User: What surface does this minibinder cover on its target, the pre-mRNA cleavage factor Im 25 kDa subunit from Poaceae?

Target: MGLEMEAAAAPAPAAAGEQGLEIYPLSRYYFGAKDAAGAPRGVETAADRALRLKANFAAHGLRTSVHGVLLVELFGHPHVLLLQVRNSSFVLPGGRLRPGEEELQGLKRKLSSKLSILDESEGDAEDEDEDDWQVGECIGMWWRSEFEAIPFPYMPPNFRMPKECIKLFLIRLPMSRQFIVPRNMKLLAVPLSQIHNNAQVYGPVISGIPNLLSKFALNVISD

Starting binder: MSLNERVIKALERLAEEAGEGAKIAVNSYPFYAPLIKIDEKYVEEVERAKTAEEALKVVKSYLQ

Co-folded model of the target and the binder:
Amino acid sequence: MGLEMEAAAAPAPAAAGEQGLEIYPLSRYYFGAKDAAGAPRGVETAADRALRLKANFAAHGLRTSVHGVLLVELFGHPHVLLLQVRNSSFVLPGGRLRPGEEELQGLKRKLSSKLSILDESEGDAEDEDEDDWQVGECIGMWWRSEFEAIPFPYMPPNFRMPKECIKLFLIRLPMSRQFIVPRNMKLLAVPLSQIHNNAQVYGPVISGIPNLLSKFALNVISD
Amino acid sequence: MSLNERVIKALERLAEEAGEGAKIAVNSYPFYAPLIKIDEKYVEEVERAKTAEEALKVVKSYLQ
Repeated sequence: MGLEMEAAAAPAPAAAGEQGLEIYPLSRYYFGAKDAAGAPRGVETAADRALRLKANFAAHGLRTSVHGVLLVELFGHPHVLLLQVRNSSFVLPGGRLRPGEEELQGLKRKLSSKLSILDESEGDAEDEDEDDWQVGECIGMWWRSEFEAIPFPYMPPNFRMPKECIKLFLIRLPMSRQFIVPRNMKLLAVPLSQIHNNAQVYGPVISGIPNLLSKFALNVISD
Repeated sequence: MSLNERVIKALERLAEEAGEGAKIAVNSYPFYAPLIKIDEKYVEEVERAKTAEEALKVVKSYLQ
């Protein structure tokens, strides 16, 4: 009685060319807040930042940042979840990998840090109960040829030693879950139609997301 | 105050007392306002809502 039927020799089971992506209503999710870690600090000068970035690169090489693309339905349209700290620019949930850290492990760590309760294991020898994020494929990569330069969706042609790689991963959300966001951050749902062709507001990475999603069959579920 | 501003004010007032999900939804309203034929009937329906969830349901009903 298995549902696992032997596949007929379908010439293109993905002849529609699409991977299905279920997008559930925002109203099915639960939201809470948690205290932010660390205290804000005085402004680092531009010179100090430049020295820090150069030192980090010299010590660890290419900086890799990993981010999740999380989608919800609102008003019949897909929206991407973004974070904003105070009045800063928008960012996707995620962040920098630690030196030597694997991408999947680092992404789950950063997603939980920004969007989940970080429970210390109460059962001691239990697994660290990281949220079981369903990380999909890497859907896009950008590179910076120089520290804090505009990221390009290809290897920079005029510099052989890129300073940062930014990778976006699709996150397949369950039908419902809880999101716990640090109080110093604001969680936003922004329609894909608004970020498309809107790098002035969202930057080149976020504004590139709609193109990256064109290979998926978006199944937008409304209640 | 314009009709659109009345809707936004009503939604923001209701969102102050709402859970975070409703606040996130209200923050997205300006992206959809241009798709609605905003008239007095619509505005009054939004203003009569008692909760952010009721108001958002009115908005959804006008978006087809």

Expert: It covers a largely hydrophobic surface of strands, nearby helices and a loop. Every structure and binding outcome here is a prediction, with nothing measured.

On binder helix 2, Ile24 sits against target Leu26, Phe31, Leu187 and Ala189, while Ser28 hydrogen-bonds to the backbone of that alanine. The binder's own Phe31 and Tyr32 both meet target Pro191. From binder helix 4, Leu56, Val59, Lys60 and Leu63 gather around the target's loop residue Phe75. The best design so far serves as the template for each round.

User: What happens with G21P/S28G?

Expert: Predicted affinity is far lower, and the binder has no reliable placement. In the template, Gly21 grazes target Leu26 and Phe31, and Ser28 bonds to the target backbone. Proline may distort helix 2, while glycine removes the bonding hydroxyl and tends to loosen helices. Either mutation could be responsible.

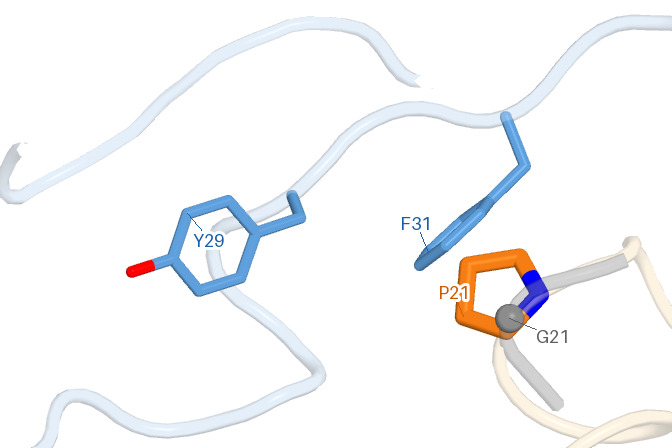
G21P beside target Tyr29 and Phe31, with the old side chain gray, the new one orange and target residues blue. Dashes in these pictures mark polar contacts in a single prediction; some don't hold up in repeat predictions, and the text doesn't count them.

User: And G21P/I24D?

Expert: This pair is predicted to destabilize the complex severely. No dependable binding arrangement emerges. Besides the possible strain from proline, a charged aspartate replaces the isoleucine that rests on the hydrophobic patch around target Phe31 and Leu187.

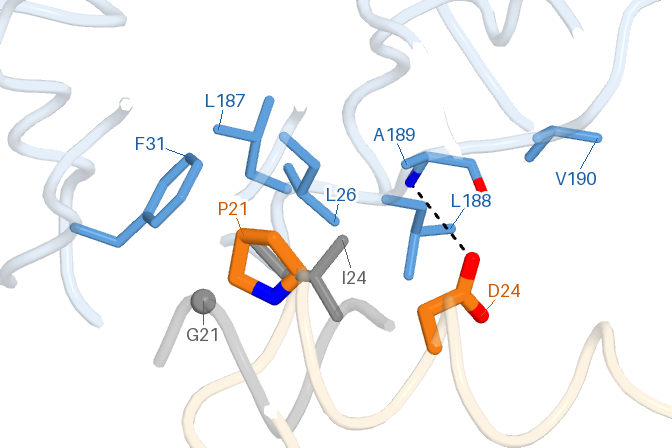
G21P/I24D with target Leu26, Phe31 and Leu187 through Val190.

User: What does I24D do alone?

Expert: It makes the design much less likely to bind, by the model. The binder again lacks a clear position, so this mutation is damaging even without the proline. Aspartate probably loses isoleucine's packing and pays to shed water against a patch that cannot satisfy its charge.

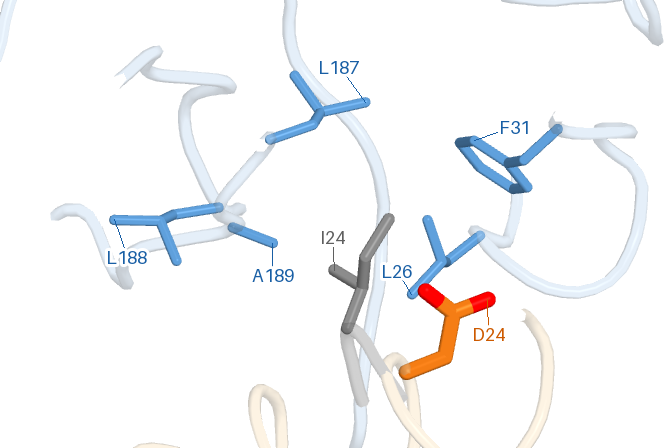
I24D laid onto the template's pose, among target Leu26, Phe31, Leu187, Leu188 and Ala189.

User: How about E20L/F31Y?

Expert: The modelled interface improves, and this design becomes the template. Binder Leu20 lies against target Phe31 as the glutamate did, offering the ring a more hydrophobic partner. Binder Tyr31 keeps the old contacts with target Val190, Pro191 and Gln194 and adds a hydrogen bond to Tyr202. Both changes plausibly help, but their shares cannot be separated.

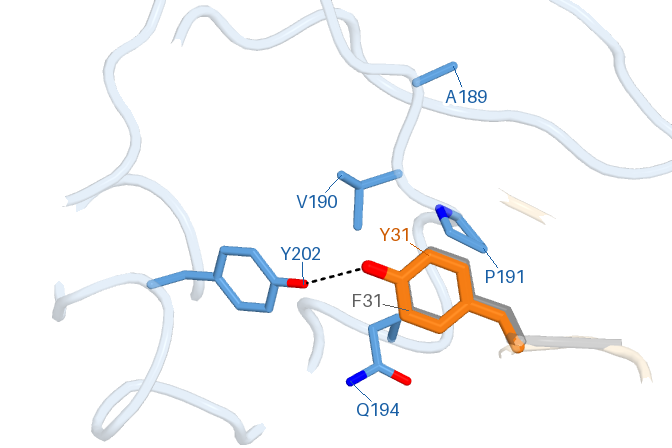
F31Y near target Ala189, Val190, Pro191, Gln194 and Tyr202.

User: What comes of G21M/Y31T?

Expert: The modelled interface deteriorates sharply. Binder Met21 presses against target Leu26, Ser27 and Phe31, where glycine made little contact. Binder Thr31 keeps target Val190 and bonds to the Ala189 backbone, but gives up Pro191, Gln194 and Tyr202. Binder Ile24 also slips from target Leu26 and Ala189. The lost ring may be costly, or methionine may wedge the helix out of place.

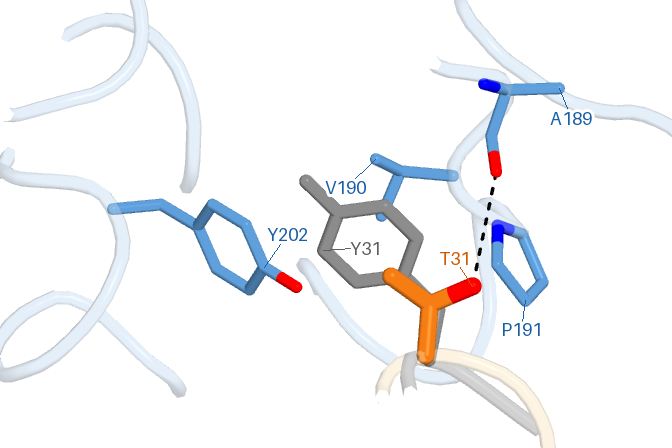
Y31T with the old binder laid onto the new pose, beside target Ala189, Val190, Pro191 and Tyr202.

User: What about Y31V/Y32L?

Expert: By the model, binding becomes far less likely, and the new contacts cannot be trusted. The template's tyrosines together cover target Phe75, His77, His79, Val190, Pro191 and Gln194, with hydrogen bonds to Tyr202 and His79. Smaller aliphatic side chains cannot make those bonds and probably cover too little of this surface.

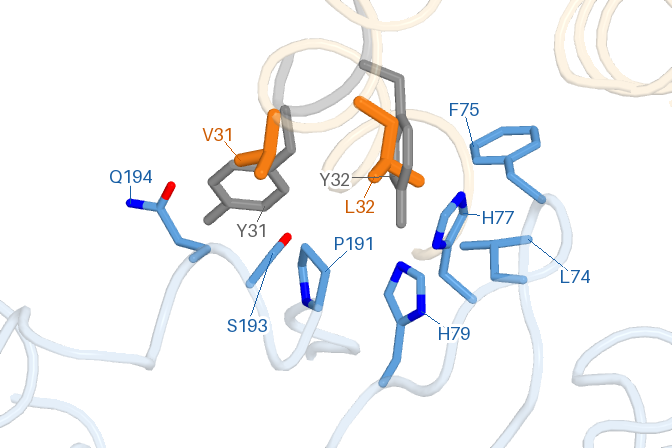
Y31V/Y32L with target residues including Phe75, His77, His79, Pro191 and Gln194.

User: How does I24L/V59I fare?

Expert: Its predicted affinity is much lower. Binder Leu24 retains isoleucine's partners and adds target Leu188, while binder Ile59 touches target Phe75 as valine did. The contacts do not explain the drop. Side-chain shape may matter at either site.

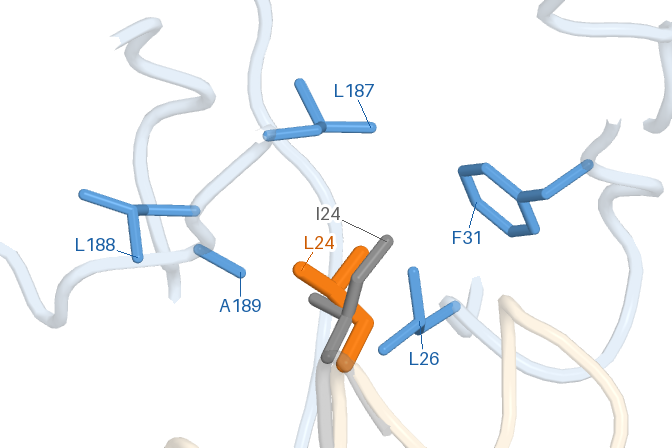
I24L against target Leu26, Phe31, Leu187, Leu188 and Ala189.

User: And Y32F?

Expert: This mutation is predicted to stabilize the complex, and it joins E20L/F31Y in the template. The ring stays against target Phe75, His77 and Pro191 but loses its packing and hydrogen bond with His79. Nearby, binder Leu20 gains contact with target Gly32, Ser28 with target Ala189, and Tyr29 with target Phe75, while binder Ile24 and Ala25 lose some packing. The hydroxyl seems dispensable, perhaps because burying it costs more than its bond returns.

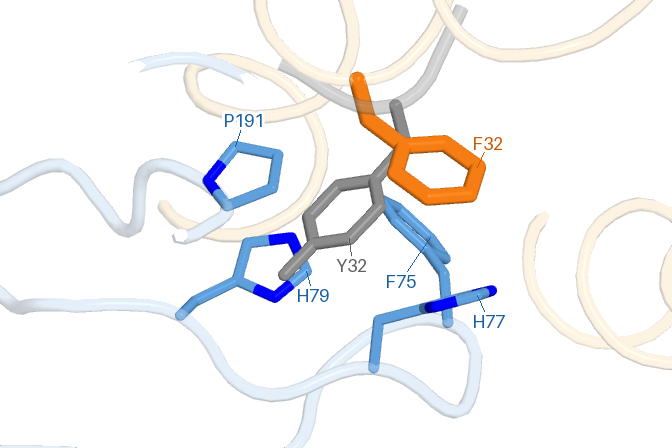
Y32F with the old binder laid onto the new pose, near target Phe75, His77, His79 and Pro191.

User: What does I24W/F32G do?

Expert: It lowers predicted affinity greatly, leaving the binder's placement uncertain. Tryptophan may be too bulky for Ile24's place against target Phe31 and Leu187. Glycine also removes the ring that meets target Phe75, His77 and Pro191, so both mutations are suspects.

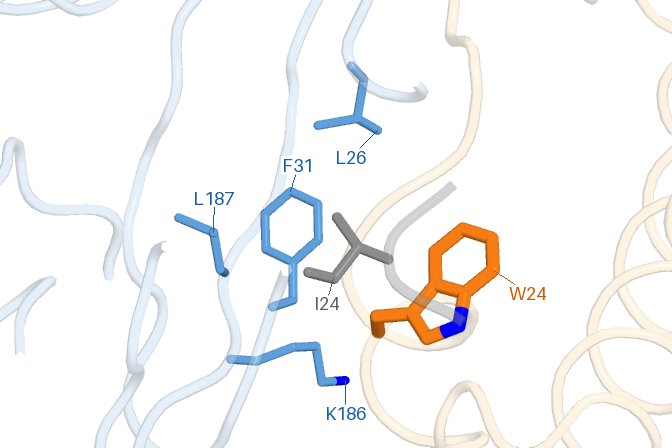
I24W laid onto the template's pose, beside target Leu26, Phe31, Lys186 and Leu187.

User: How does L56Y turn out, on helix 4?

Expert: The complex is predicted to be strongly destabilized. Tyrosine still touches target Phe75, but binder Leu63 loses that contact, and binder Lys60 loses its hydrogen bond to the target Asp223 backbone. New contacts appear with target Leu74, Gly76 and His79, yet the larger ring probably upsets how helix 4 fits around Phe75.

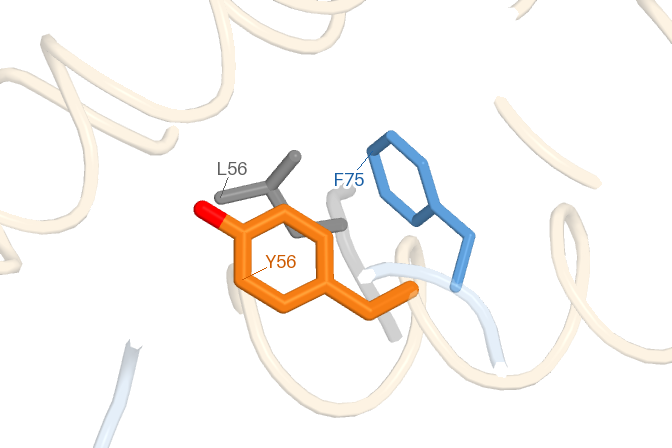
L56Y next to target Phe75.

User: What about I24F?

Expert: The modelled interface deteriorates markedly. In this template Ile24 contacts target Phe31 and Leu187, whereas phenylalanine also reaches Leu26, Leu81, Leu188 and Ala189. Touching more residues need not mean fitting better. Together with the other replacements here, this suggests that the patch prefers isoleucine's compact, branched, nonpolar shape.

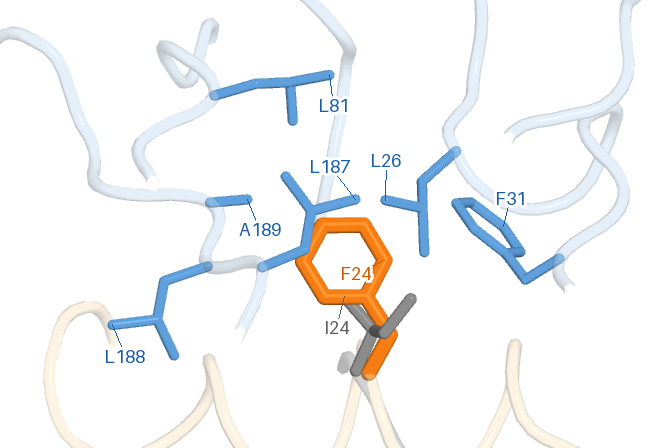
I24F among target Leu26, Phe31, Leu81, Leu187, Leu188 and Ala189.

User: And S28M?

Expert: The design is far less likely to bind, by the model. Methionine lies against target Leu74, Ala189 and Pro191 but forfeits serine's hydrogen bond to the Ala189 backbone. Binder Leu20, Tyr29 and Tyr31 lose their respective contacts with target Gly32, Phe75 and Phe90, although others form. A small polar side chain probably suits this close approach to the strand better.

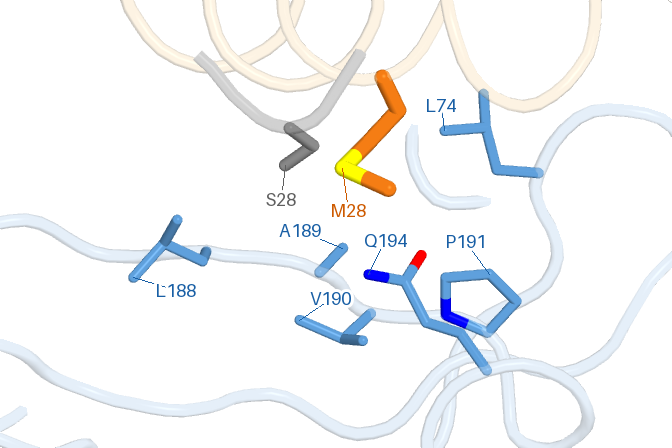
S28M with target Leu74, Leu188 through Pro191, and Gln194.

User: What is the effect of G21K/L35V?

Expert: Predicted affinity falls steeply. Unlike glycine, binder Lys21 packs against target Leu26, Ser27 and Phe31 and bonds to the backbones of Ser27 and Tyr29. The shorter binder Val35 loses leucine's contact with target Pro191. That loss may matter, or position 21 may have little room for a side chain, as the proline and methionine rounds also suggest.

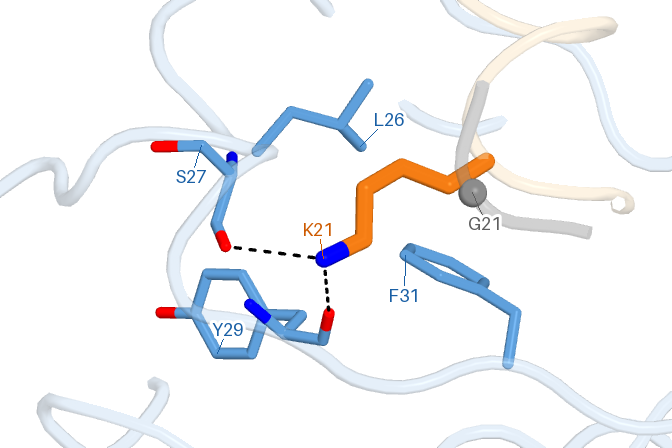
G21K beside target Leu26, Ser27, Tyr29 and Phe31.

User: How does A10V/K23Q do?

Expert: Predicted affinity is higher, so both mutations enter the template. Neither binder position 10, in helix 1, nor 23, in helix 2, touches the target consistently before or after. Elsewhere, binder Ile24 regains target Leu26 and Ala189, and Ala25 regains target Leu74. Binder Ser28 leaves target Ala189, and Tyr29 leaves target Phe75. A shift in the binder's own packing is possible, but the contacts give no direct explanation.

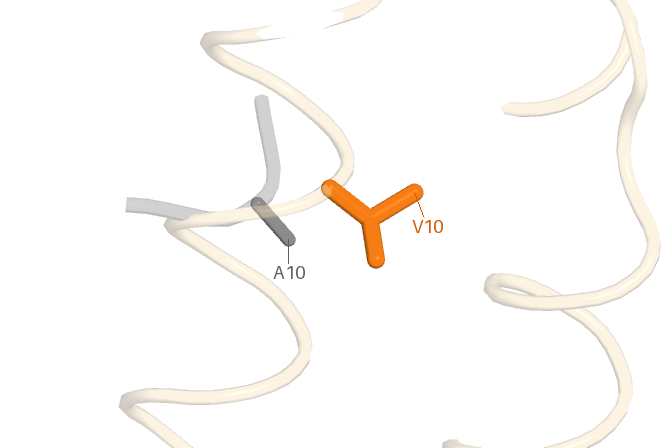
A10V, with no target residue close enough to be drawn.

User: What happens with L35A/L63F?

Expert: The pair is predicted to destabilize the complex considerably. Binder Ala35 just brushes target Gln194, where leucine had no lasting contact. Binder Phe63 extends beyond target Phe75 to His77 and Pro191. Meanwhile, binder Ile24 loses target Leu26 and Ala189, and Ser28 switches its hydrogen bond from target His79 back to Ala189. The new ring may displace helix 2, or alanine may weaken the binder's internal packing.

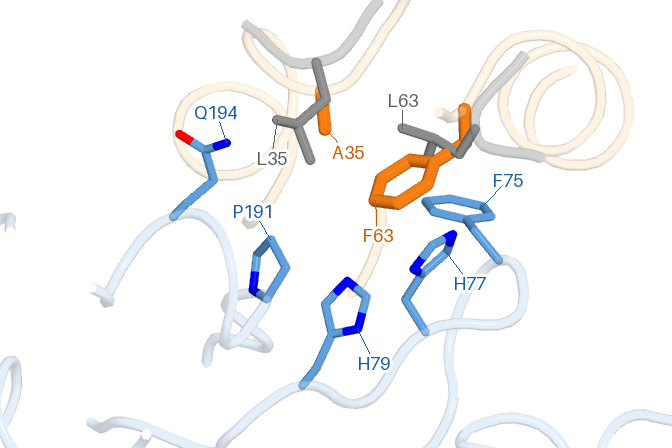
L35A/L63F with the old binder laid onto the new pose, near target Phe75, His77, His79, Pro191 and Gln194.

User: Which design is best overall?

Expert: It is the one carrying A10V/E20L/K23Q/F31Y/Y32F. Its predicted affinity is far higher than the starting binder's, and its interface is modelled with confidence.

Final binder: MSLNERVIKVLERLAEEAGLGAQIAVNSYPYFAPLIKIDEKYVEEVERAKTAEEALKVVKSYLQ

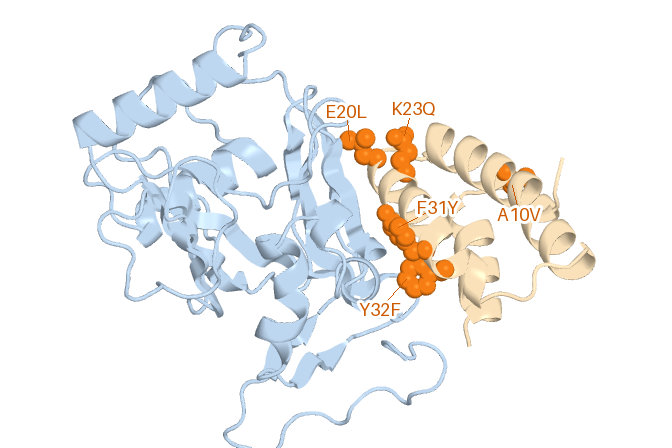
The whole final complex, with the target pale blue, the binder pale orange and side chains that differ from the start as orange spheres.

User: So what does this target want from a binder?

Expert: The predictions favor a closely fitted, mostly hydrophobic face on helix 2. Binder Ile24 suits the patch of target Leu26, Phe31, Leu187 and Ala189, with binder Leu20 alongside on target Phe31 and Gly32, and Ala25 on target Leu74. Binder position 28 favors a small polar serine, which bonds to target His79 in the final design.

Aromatic rings are favored at binder positions 31 and 32. Tyr31 covers target Pro191 and Gln194, although its bond to Tyr202 does not persist. At 32, phenylalanine is preferred to tyrosine against target Phe75, His77, His79 and Pro191. On helix 4, the predictions favor aliphatic Leu56, Val59 and Leu63 around target Phe75, with Lys60 bonding to the target Asp223 backbone.

They argue against aspartate or phenylalanine at binder position 24, methionine at 28 and tyrosine at 56, each harmful alone. Replacing binder Gly21, removing the rings at 31 and 32, shortening Leu35 or enlarging 59 or 63 also looks risky, though that evidence comes only from paired mutations. On this surface, extra bulk repeatedly adds contacts while predicted affinity falls.